Nanobody mutations at the surface of ribosome-binding factor A

The target was ribosome-binding factor A, a bacterial protein that helps the small ribosomal subunit mature. The site comprised a C-terminal helical stretch, the neighbouring strands and loops, and helical surface near the N-terminus.

Target sequence: MNQRNHRLSELIYREIGSIILTEMRDPRFKDLTITGVKLNDDLSYAKVYFTIPDHTKIKETAKALNHAQGFFRSKIGERIDIKYIPQIKFYFDESQQNADKIEQIFREIHSEKLNS

Starting nanobody: QVQLQESGGGLVQAGGSLRLSCAASGNTFNIIATGWYRQAPGKEREFVAGIISGGFTKYADSVKGRFTISRDNAKNTVYLQMNSLKPEDTAVYYCAVLVRRGGTGTDRDSYWGQGTQVTVSS

Backbone model:
């Protein structure tokens, strides 16, 4: 992954999270967290990963997010100075269900120094 | 970037309760986990409780059944409800978050609060 792909992925990640929190009023999105963005090599397509606490709502939420992809692409075009806005598709982030990954997350945080 | 402000610490008698709060501000949309840690004088810092964005929680064995972690996304705040407090729970309590910045998941940062003192008298 090159620096241009990484920088655009980070920008899209930030802007989609912001758009959901500040510009959308759909109750299905109230507890939603964007957890990552993966761009393909030619920057034409972005996979956007999300989580929600109520797993009975995953399919409904994914459907609603993907139905709104045109809205997201329009808002990204207003916020990021790029010529071609990638296609966007939302996927549930299944990685958080793994008990070993949960433990690793809190161990990772713990390993950071509390320096003064 | 993310800033954390802890509150709710204080002095309480054994058997009592306190609720700690960890209010997050800044780029909070990318917080994937929040944890509470504590450090007593002369001891190593230890994990207390944590919650991740998918709703899963984890507790240290020493607090399981007595402490409850919860999250209010509208307020960007994570709470630690501490019941049945014991003198052994006396420590500075820190909240910390894991933030994911990019699409591949290798760009992660953690941010720590300043800590809040909890003192449980016998």
């Amino acid at each position: 992954m090159n620096q241009r792909n990484h920088r655009l992925s980070e920008l899209i990640y930030r802007e989609i999270g912001s758009i959901i929190l500040t510009e959308m009023r759909d109750p299905r999105f109230k507890d939603l967290t964007i957890t990552g963005v993966k761009l393909n090599d030619d920057l034409s397509y972005a996979k956007v990963y999300f989580t929600i606490p109520d797993h009975t709502k995953i399919k409904e939420t994914a459907k609603a997010l993907n139905h709104a992809q045109g809205f997201f692409r329009s808002k990204i075009g207003e916020r990021i100075d790029i010529k071609y806005i990638p296609q966007i598709k939302f996927y549930f982030d299944e990685s958080q269900q793994n008990a070993d990954k949960i433990e690793q997350i809190f161990r990772e945080i713990h390993s950071e120094k509390l320096n003064s | 970037q993310v800033q954390l402000q802890e509150s709710g610490g204080g002095l309480v008698q054994a058997g009592g309760s306190l609720r700690l709060s960890c209010a997050a501000s800044g780029n909070t949309f990318n917080i994937i986990a929040t944890g509470w840690y504590r450090q007593a004088p002369g001891k190593e810092r230890e994990f207390v409780a944590g919650i991740i964005s998918g709703g899963f929680t984890k507790y240290a064995d020493s607090v399981k059944g007595r402490f409850t972690i919860s999250r209010d996304n509208a307020k960007n705040t994570v709470y630690l409800q501490m019941n049945s407090l014991k003198p052994e729970d006396t420590a500075v309590y820190y909240c910390a978050v894991l933030v994911r910045r990019g699409g591949t998941g290798t760009d992660r940062d953690s941010y720590w609060g300043q800590g809040t003192q909890v003192t449980v008298s016998s």

All structures and outcomes here were computed, and none came from a binding experiment. Residues are numbered sequentially along each chain, without an antibody numbering scheme. Target residues are labelled as such, and all others belong to the nanobody. Each variant was built on and compared with the incumbent, the best design up to that point.

Variant 1. The first variant was p.Ile32Leu + p.Arg100Val. Ile32, in CDR1, grazed target Thr35 and Gln96, while Arg100, in CDR3, lay against target Thr35 and hydrogen-bonded to its backbone and to target Tyr13. The pair was predicted to bind much more tightly and became the incumbent. Val100 gave up those hydrogen bonds and rested on target Tyr13, Leu32 just reached target Ile105, and Phe29 gained a backbone-to-backbone hydrogen bond with target Ile34. A compact nonpolar residue may suit the aromatic ring better than a long charged one, but neither mutation could be credited alone.

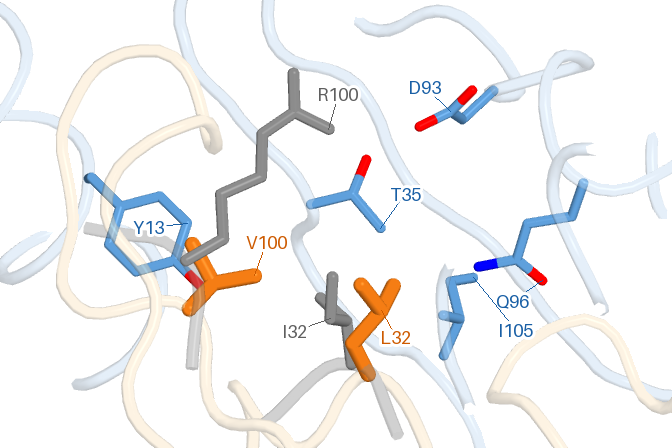
The p.Ile32Leu + p.Arg100Val sites with target Tyr13, Thr35, Gln96 and Ile105, showing old side chains in gray, new ones in orange and target residues in blue. These views use one predicted model apiece and draw its polar contacts as dashes; the text goes by what most predictions agree on, which may be fewer bonds.

Variant 2. In CDR3, p.Arg108Ile replaced an arginine that formed a salt bridge with target Glu108. Predicted binding was much weaker, and the incumbent stayed. Ile108 still touched the glutamate but could offer it neither a charge nor a hydrogen bond, the likely cause of the loss. The backbone bond from Phe29 to target Ile34 also disappeared.

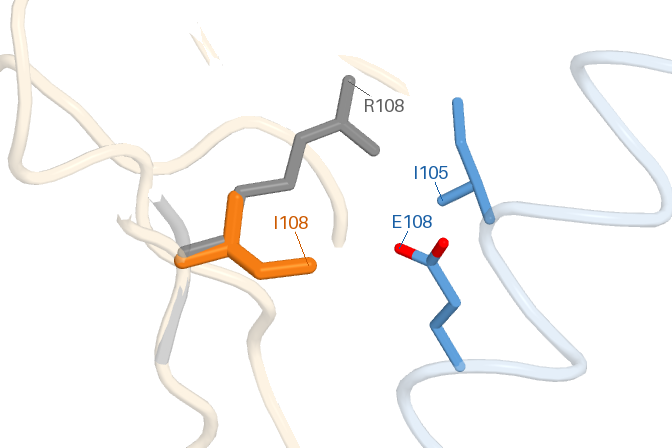
The p.Arg108Ile site with target Ile105 and Glu108.

Variant 3. Two CDR2 positions changed in p.Gly50Tyr + p.Ile52Trp. Gly50 skimmed target Phe106, and Ile52 nestled among target Gln96, Ile102, Ile105 and Phe106. This variant was predicted to bind far more weakly and was dropped. It could not be placed reliably on the target, so its contacts were unknown. Two large rings may have overfilled a closely fitted region.

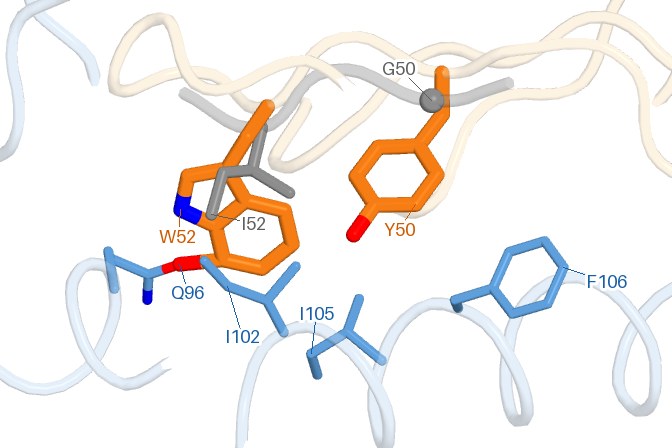
The p.Gly50Tyr + p.Ile52Trp sites with target Gln96, Ile102, Ile105 and Phe106.

Variant 4. The mutation p.Ser53Ala removed a hydroxyl from CDR2, where the serine touched target Thr33 and hydrogen-bonded to target Thr51 and Gln96. The model predicted weaker binding, so serine was retained. Ala53 kept the contact with target Thr33 but made neither hydrogen bond, suggesting that the hydroxyl mattered in this polar niche.

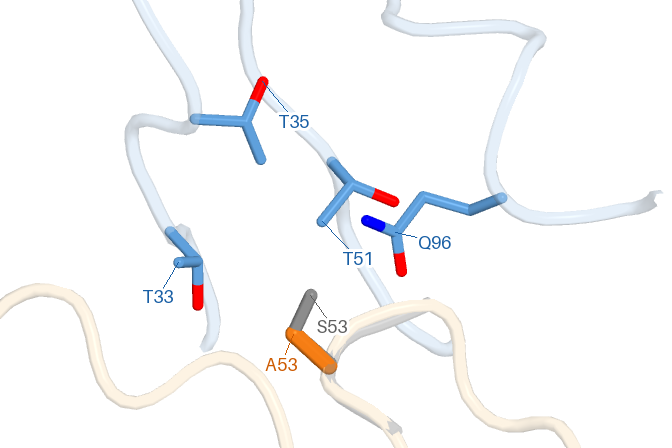
The p.Ser53Ala site with target Thr33, Thr35, Thr51 and Gln96.

Variant 5. With p.Arg108Tyr, an aromatic residue replaced the salt-bridge partner of target Glu108. The variant was predicted to bind more weakly and was set aside. Tyr108 leaned on the glutamate and hydrogen-bonded to target Lys101. That bond may explain why the loss was smaller than with isoleucine, although neither neutral residue matched the charged one.

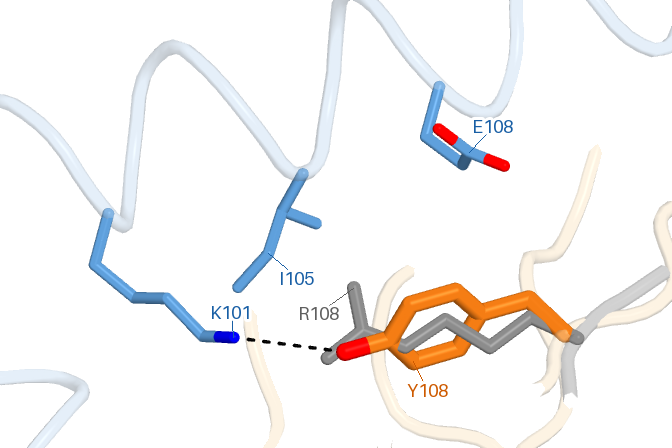
The p.Arg108Tyr site with target Lys101, Ile105 and Glu108.

Variant 6. Next came p.Asn30Leu + p.Gly54Gln. Asn30, in CDR1, lay against target Tyr13, and the backbone of Gly54, in CDR2, hydrogen-bonded to target His55 and Gln96. Much weaker binding was predicted, leaving the incumbent in place. No trustworthy arrangement of the complex emerged. Glycine allows close approaches and backbone angles that glutamine does not, but the mutation at position 30 could also have been responsible.

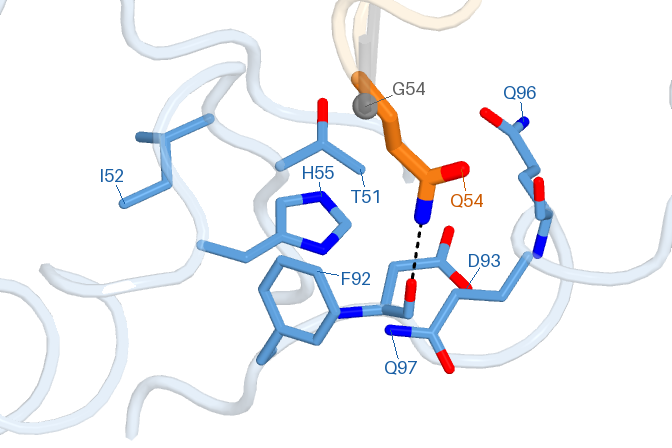
The p.Gly54Gln site with target Thr51, His55, Gln96 and Gln97.

Variant 7. The mutation p.Val100Ile added one carbon to the side chain resting on target Tyr13. It was predicted to bind more tightly, and this variant became the incumbent. Ile100 kept the tyrosine contact and also reached target Thr35. The extra carbon probably filled space between the two while preserving valine's branched, nonpolar character.

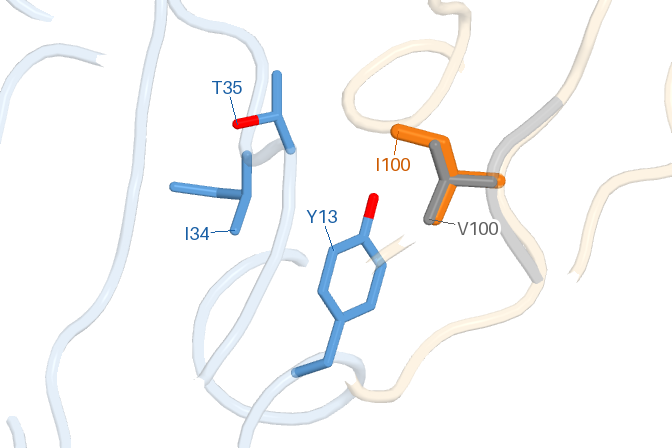
The p.Val100Ile site with target Tyr13, Ile34 and Thr35.

Variant 8. In p.Leu32Phe, a ring replaced the leucine that now sat against target Ile105. Predicted binding became much weaker, and leucine stayed. Phe32 touched more of the target, meeting Thr35, Gln96 and Ile105. However, Asn27 lost target Leu21, and Phe29 lost both target Tyr13 and its backbone bond to target Ile34. The ring seemed to gain its contacts by displacing the rest of CDR1.

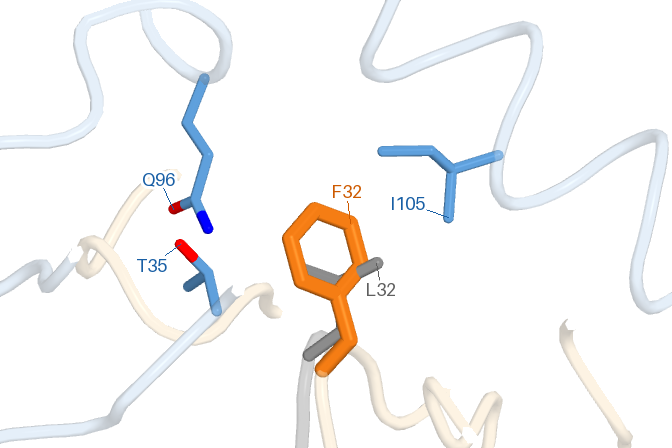
The p.Leu32Phe site with target Thr35, Gln96 and Ile105.

Variant 9. The pair p.Ile52Phe + p.Gly54Asn altered the isoleucine lodged among target Gln96, Ile102, Ile105 and Phe106, and the glycine bonded to target His55 and Gln96. It was predicted to bind far more weakly and was not kept. Asn54 still hydrogen-bonded to both partners, but Phe52 touched only target Ile102 and Ile105, and Ser53 lost its bond to target Thr51. Added bulk probably unseated the loop, though the two mutations' shares could not be separated. A new salt bridge from Lys58 to target Glu103 did not make up for it.

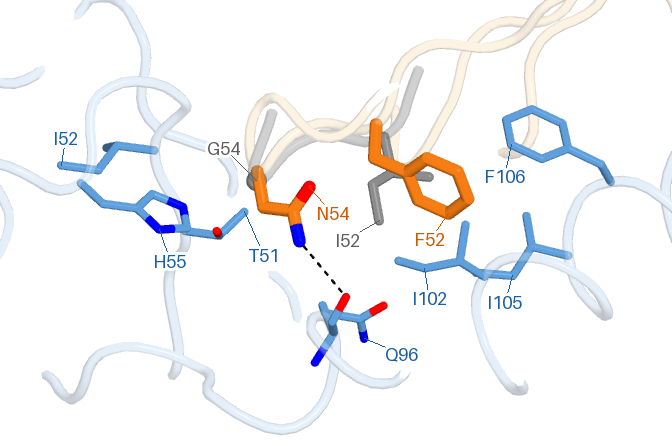
The p.Ile52Phe + p.Gly54Asn sites with target His55, Gln96, Ile102, Ile105 and Phe106.

Variant 10. The mutation p.Ile52Val took one carbon from the side chain surrounded by target Gln96, Ile102, Ile105 and Phe106. Tighter binding was predicted, making this the new incumbent. Val52 kept the same partners, and small contacts were lost elsewhere, so the contacts alone did not explain the gain. A smaller residue may fit this cramped spot with less strain, which would agree with both earlier variants carrying a ring here.

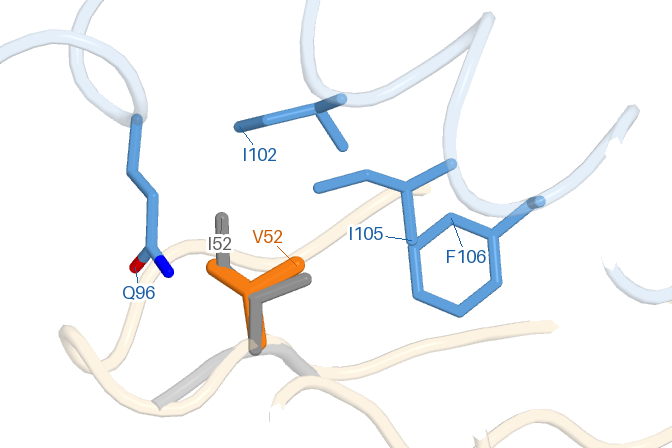
The p.Ile52Val site with target Gln96, Ile102, Ile105 and Phe106.

Variant 11. Both ends of CDR3 changed in p.Val97Thr + p.Ser110Phe. Val97 brushed target Ile109, and Ser110 touched target Glu112. The combination was predicted to bind much more weakly and was discarded. Thr97 remained peripheral, while Phe110 spread over target Glu108, Ile109 and Glu112, and Leu98 lost target Glu108. A nonpolar ring between acidic side chains may be unfavorable, but the polar threonine could also have disturbed the base of the loop.

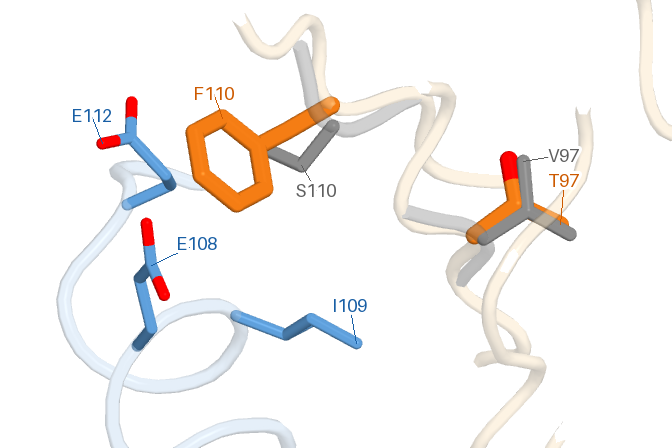
The p.Val97Thr + p.Ser110Phe sites with target Glu108, Ile109 and Glu112.

Variant 12. In CDR2, p.Gly55Trp put the largest side chain where glycine had only glanced off target Pro53 and Gln96. The prediction was for far weaker binding, so glycine remained. Trp55 lay against target Pro53 and His55, but Val52 lost target Gln96, and CDR1 lost its Asn27 contact with target Leu21 and its backbone bond to target Ile34. The ring probably shifted the nanobody's seating.

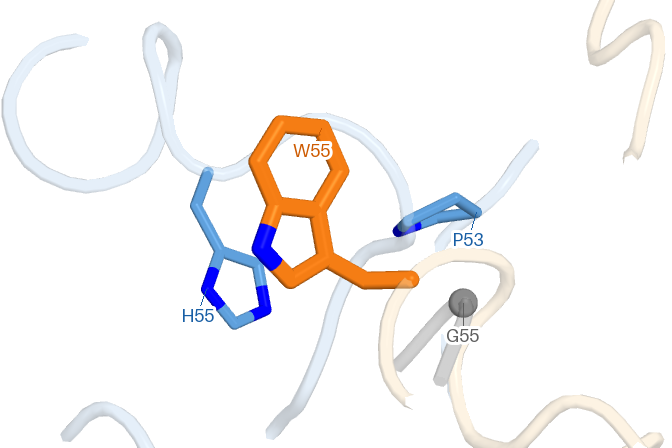
The p.Gly55Trp site with target Pro53 and His55.

Variant 13. The mutation p.Phe56Gln exchanged a CDR2 ring that touched target His55, Gln96, Gln97 and Ile102 for an amide. This variant was predicted to bind about as tightly as the incumbent, which was retained. Gln56 stayed against target Gln96 and Ile102 and hydrogen-bonded to the former's backbone. On this partly polar surface, the new bond may have offset the lost ring contacts.

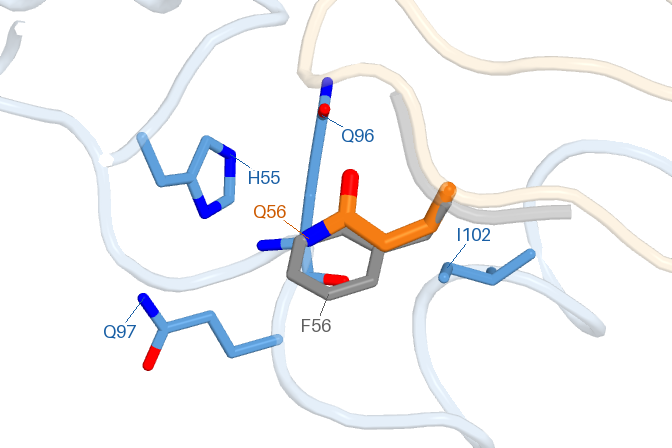
The p.Phe56Gln site with target His55, Gln96, Gln97 and Ile102.

Variant 14. With p.Ser53Thr, a methyl group was added to the serine that touched target Thr33 and bonded to target Thr51 and Gln96. Binding was predicted to be much weaker, and the mutation was rejected. Thr53 hydrogen-bonded to target Thr33 instead of the original partners, while CDR1 lost target Leu21 and the backbone bond to target Ile34. Since even alanine fared better, the niche appeared to have no room for a branch.

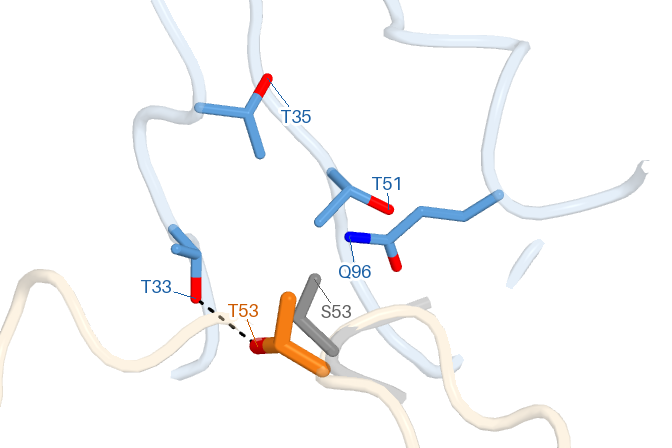
The p.Ser53Thr site with target Thr33, Thr35, Thr51 and Gln96.

Variant 15. The pair p.Ser53Tyr + p.Asp107Thr changed the serine bonded to target Thr51 and Gln96, along with a CDR3 aspartate that hydrogen-bonded to target His6 and lay near the like charge of target Glu10. It was predicted to bind far more weakly, and the incumbent held. The complex was too uncertain to interpret. Tyrosine plausibly crowded the serine's niche, masking any benefit from easing the charge repulsion.

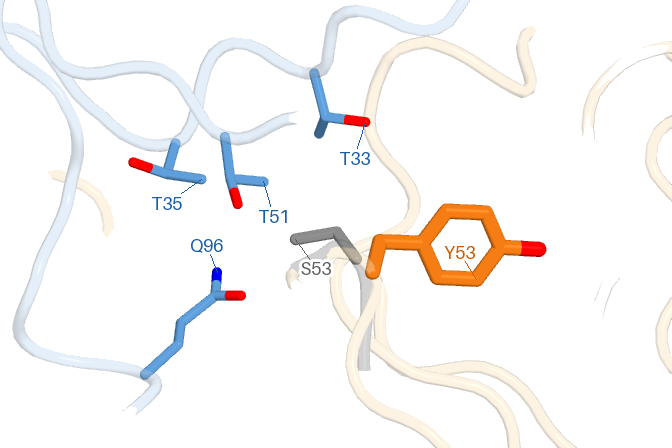
The p.Ser53Tyr site with target Thr33, Thr35, Thr51 and Gln96.

Variant 16. In CDR2, p.Ile51Val shortened a residue in marginal contact with target Phe106. Predicted binding was essentially unchanged, and isoleucine was kept. Val51 was just as marginal, so the removed carbon probably contributed little. New contacts from Lys58 to target Phe106 and from Ser110 to target Glu112 brought no evident benefit.

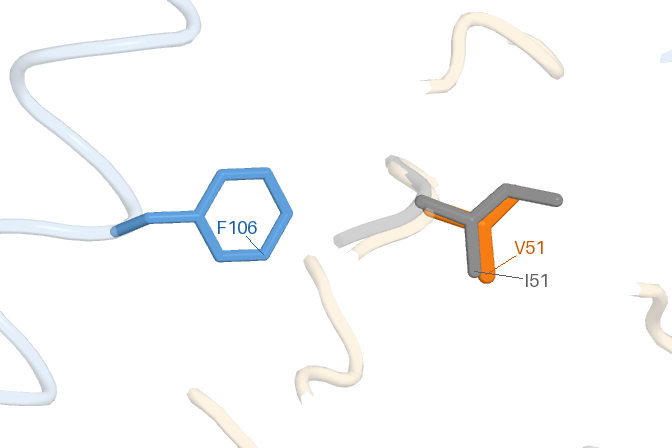
The p.Ile51Val site with target Phe106.

Variant 17. On its own, p.Ser53Tyr replaced the serine that met target Thr33, Thr51 and Gln96. Much weaker binding was predicted, and the incumbent stood. Tyr53 made only glancing contacts around the niche, without serine's hydrogen bonds, and Phe29 lost its backbone bond to target Ile34. The ring was probably too large. It was enough by itself to cause a large loss, which left the effect of p.Asp107Thr unresolved.

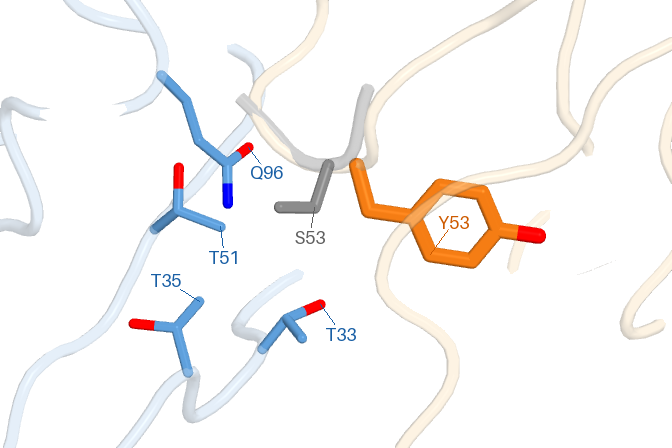
The p.Ser53Tyr site with target Thr33, Thr35, Thr51 and Gln96.

The best design overall was variant 10, carrying p.Ile32Leu + p.Ile52Val + p.Arg100Ile relative to the start. It was predicted to bind much more tightly than the starting nanobody, and its interface was modelled with confidence.

Final nanobody: QVQLQESGGGLVQAGGSLRLSCAASGNTFNILATGWYRQAPGKEREFVAGIVSGGFTKYADSVKGRFTISRDNAKNTVYLQMNSLKPEDTAVYYCAVLVIRGGTGTDRDSYWGQGTQVTVSS

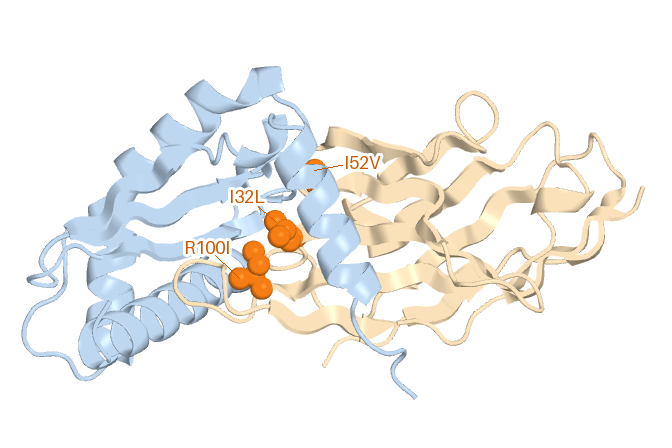
The final complex, with the target in pale blue, the nanobody in pale orange and the side chains that differ from the start as orange spheres.

Against this target, the predictions favored modest aliphatic side chains on the hydrophobic patches: valine at 52 against target Ile102, Ile105 and Phe106, isoleucine at 100 between target Tyr13 and Thr35, and leucine over phenylalanine at 32. They favored precise polar partners elsewhere, namely serine at 53 for target Thr51 and Gln96 and arginine at 108 for target Glu108. Phe29 anchored CDR1 in the model, while framework residues Tyr37, Arg45, Phe47 and Trp112 held the target's C-terminal stretch, although none of these was varied. Position 51 tolerated valine, and position 56 tolerated glutamine.

The predictions argued against losing the charge at 108 and against added bulk at 32, 53 and 55. Variants that enlarged 50, 52, 54 or 110 also fared badly, though always alongside a second mutation. Extra contacts at a mutated residue were a poor guide when neighbouring ones were lost, especially the backbone bond between Phe29 and target Ile34.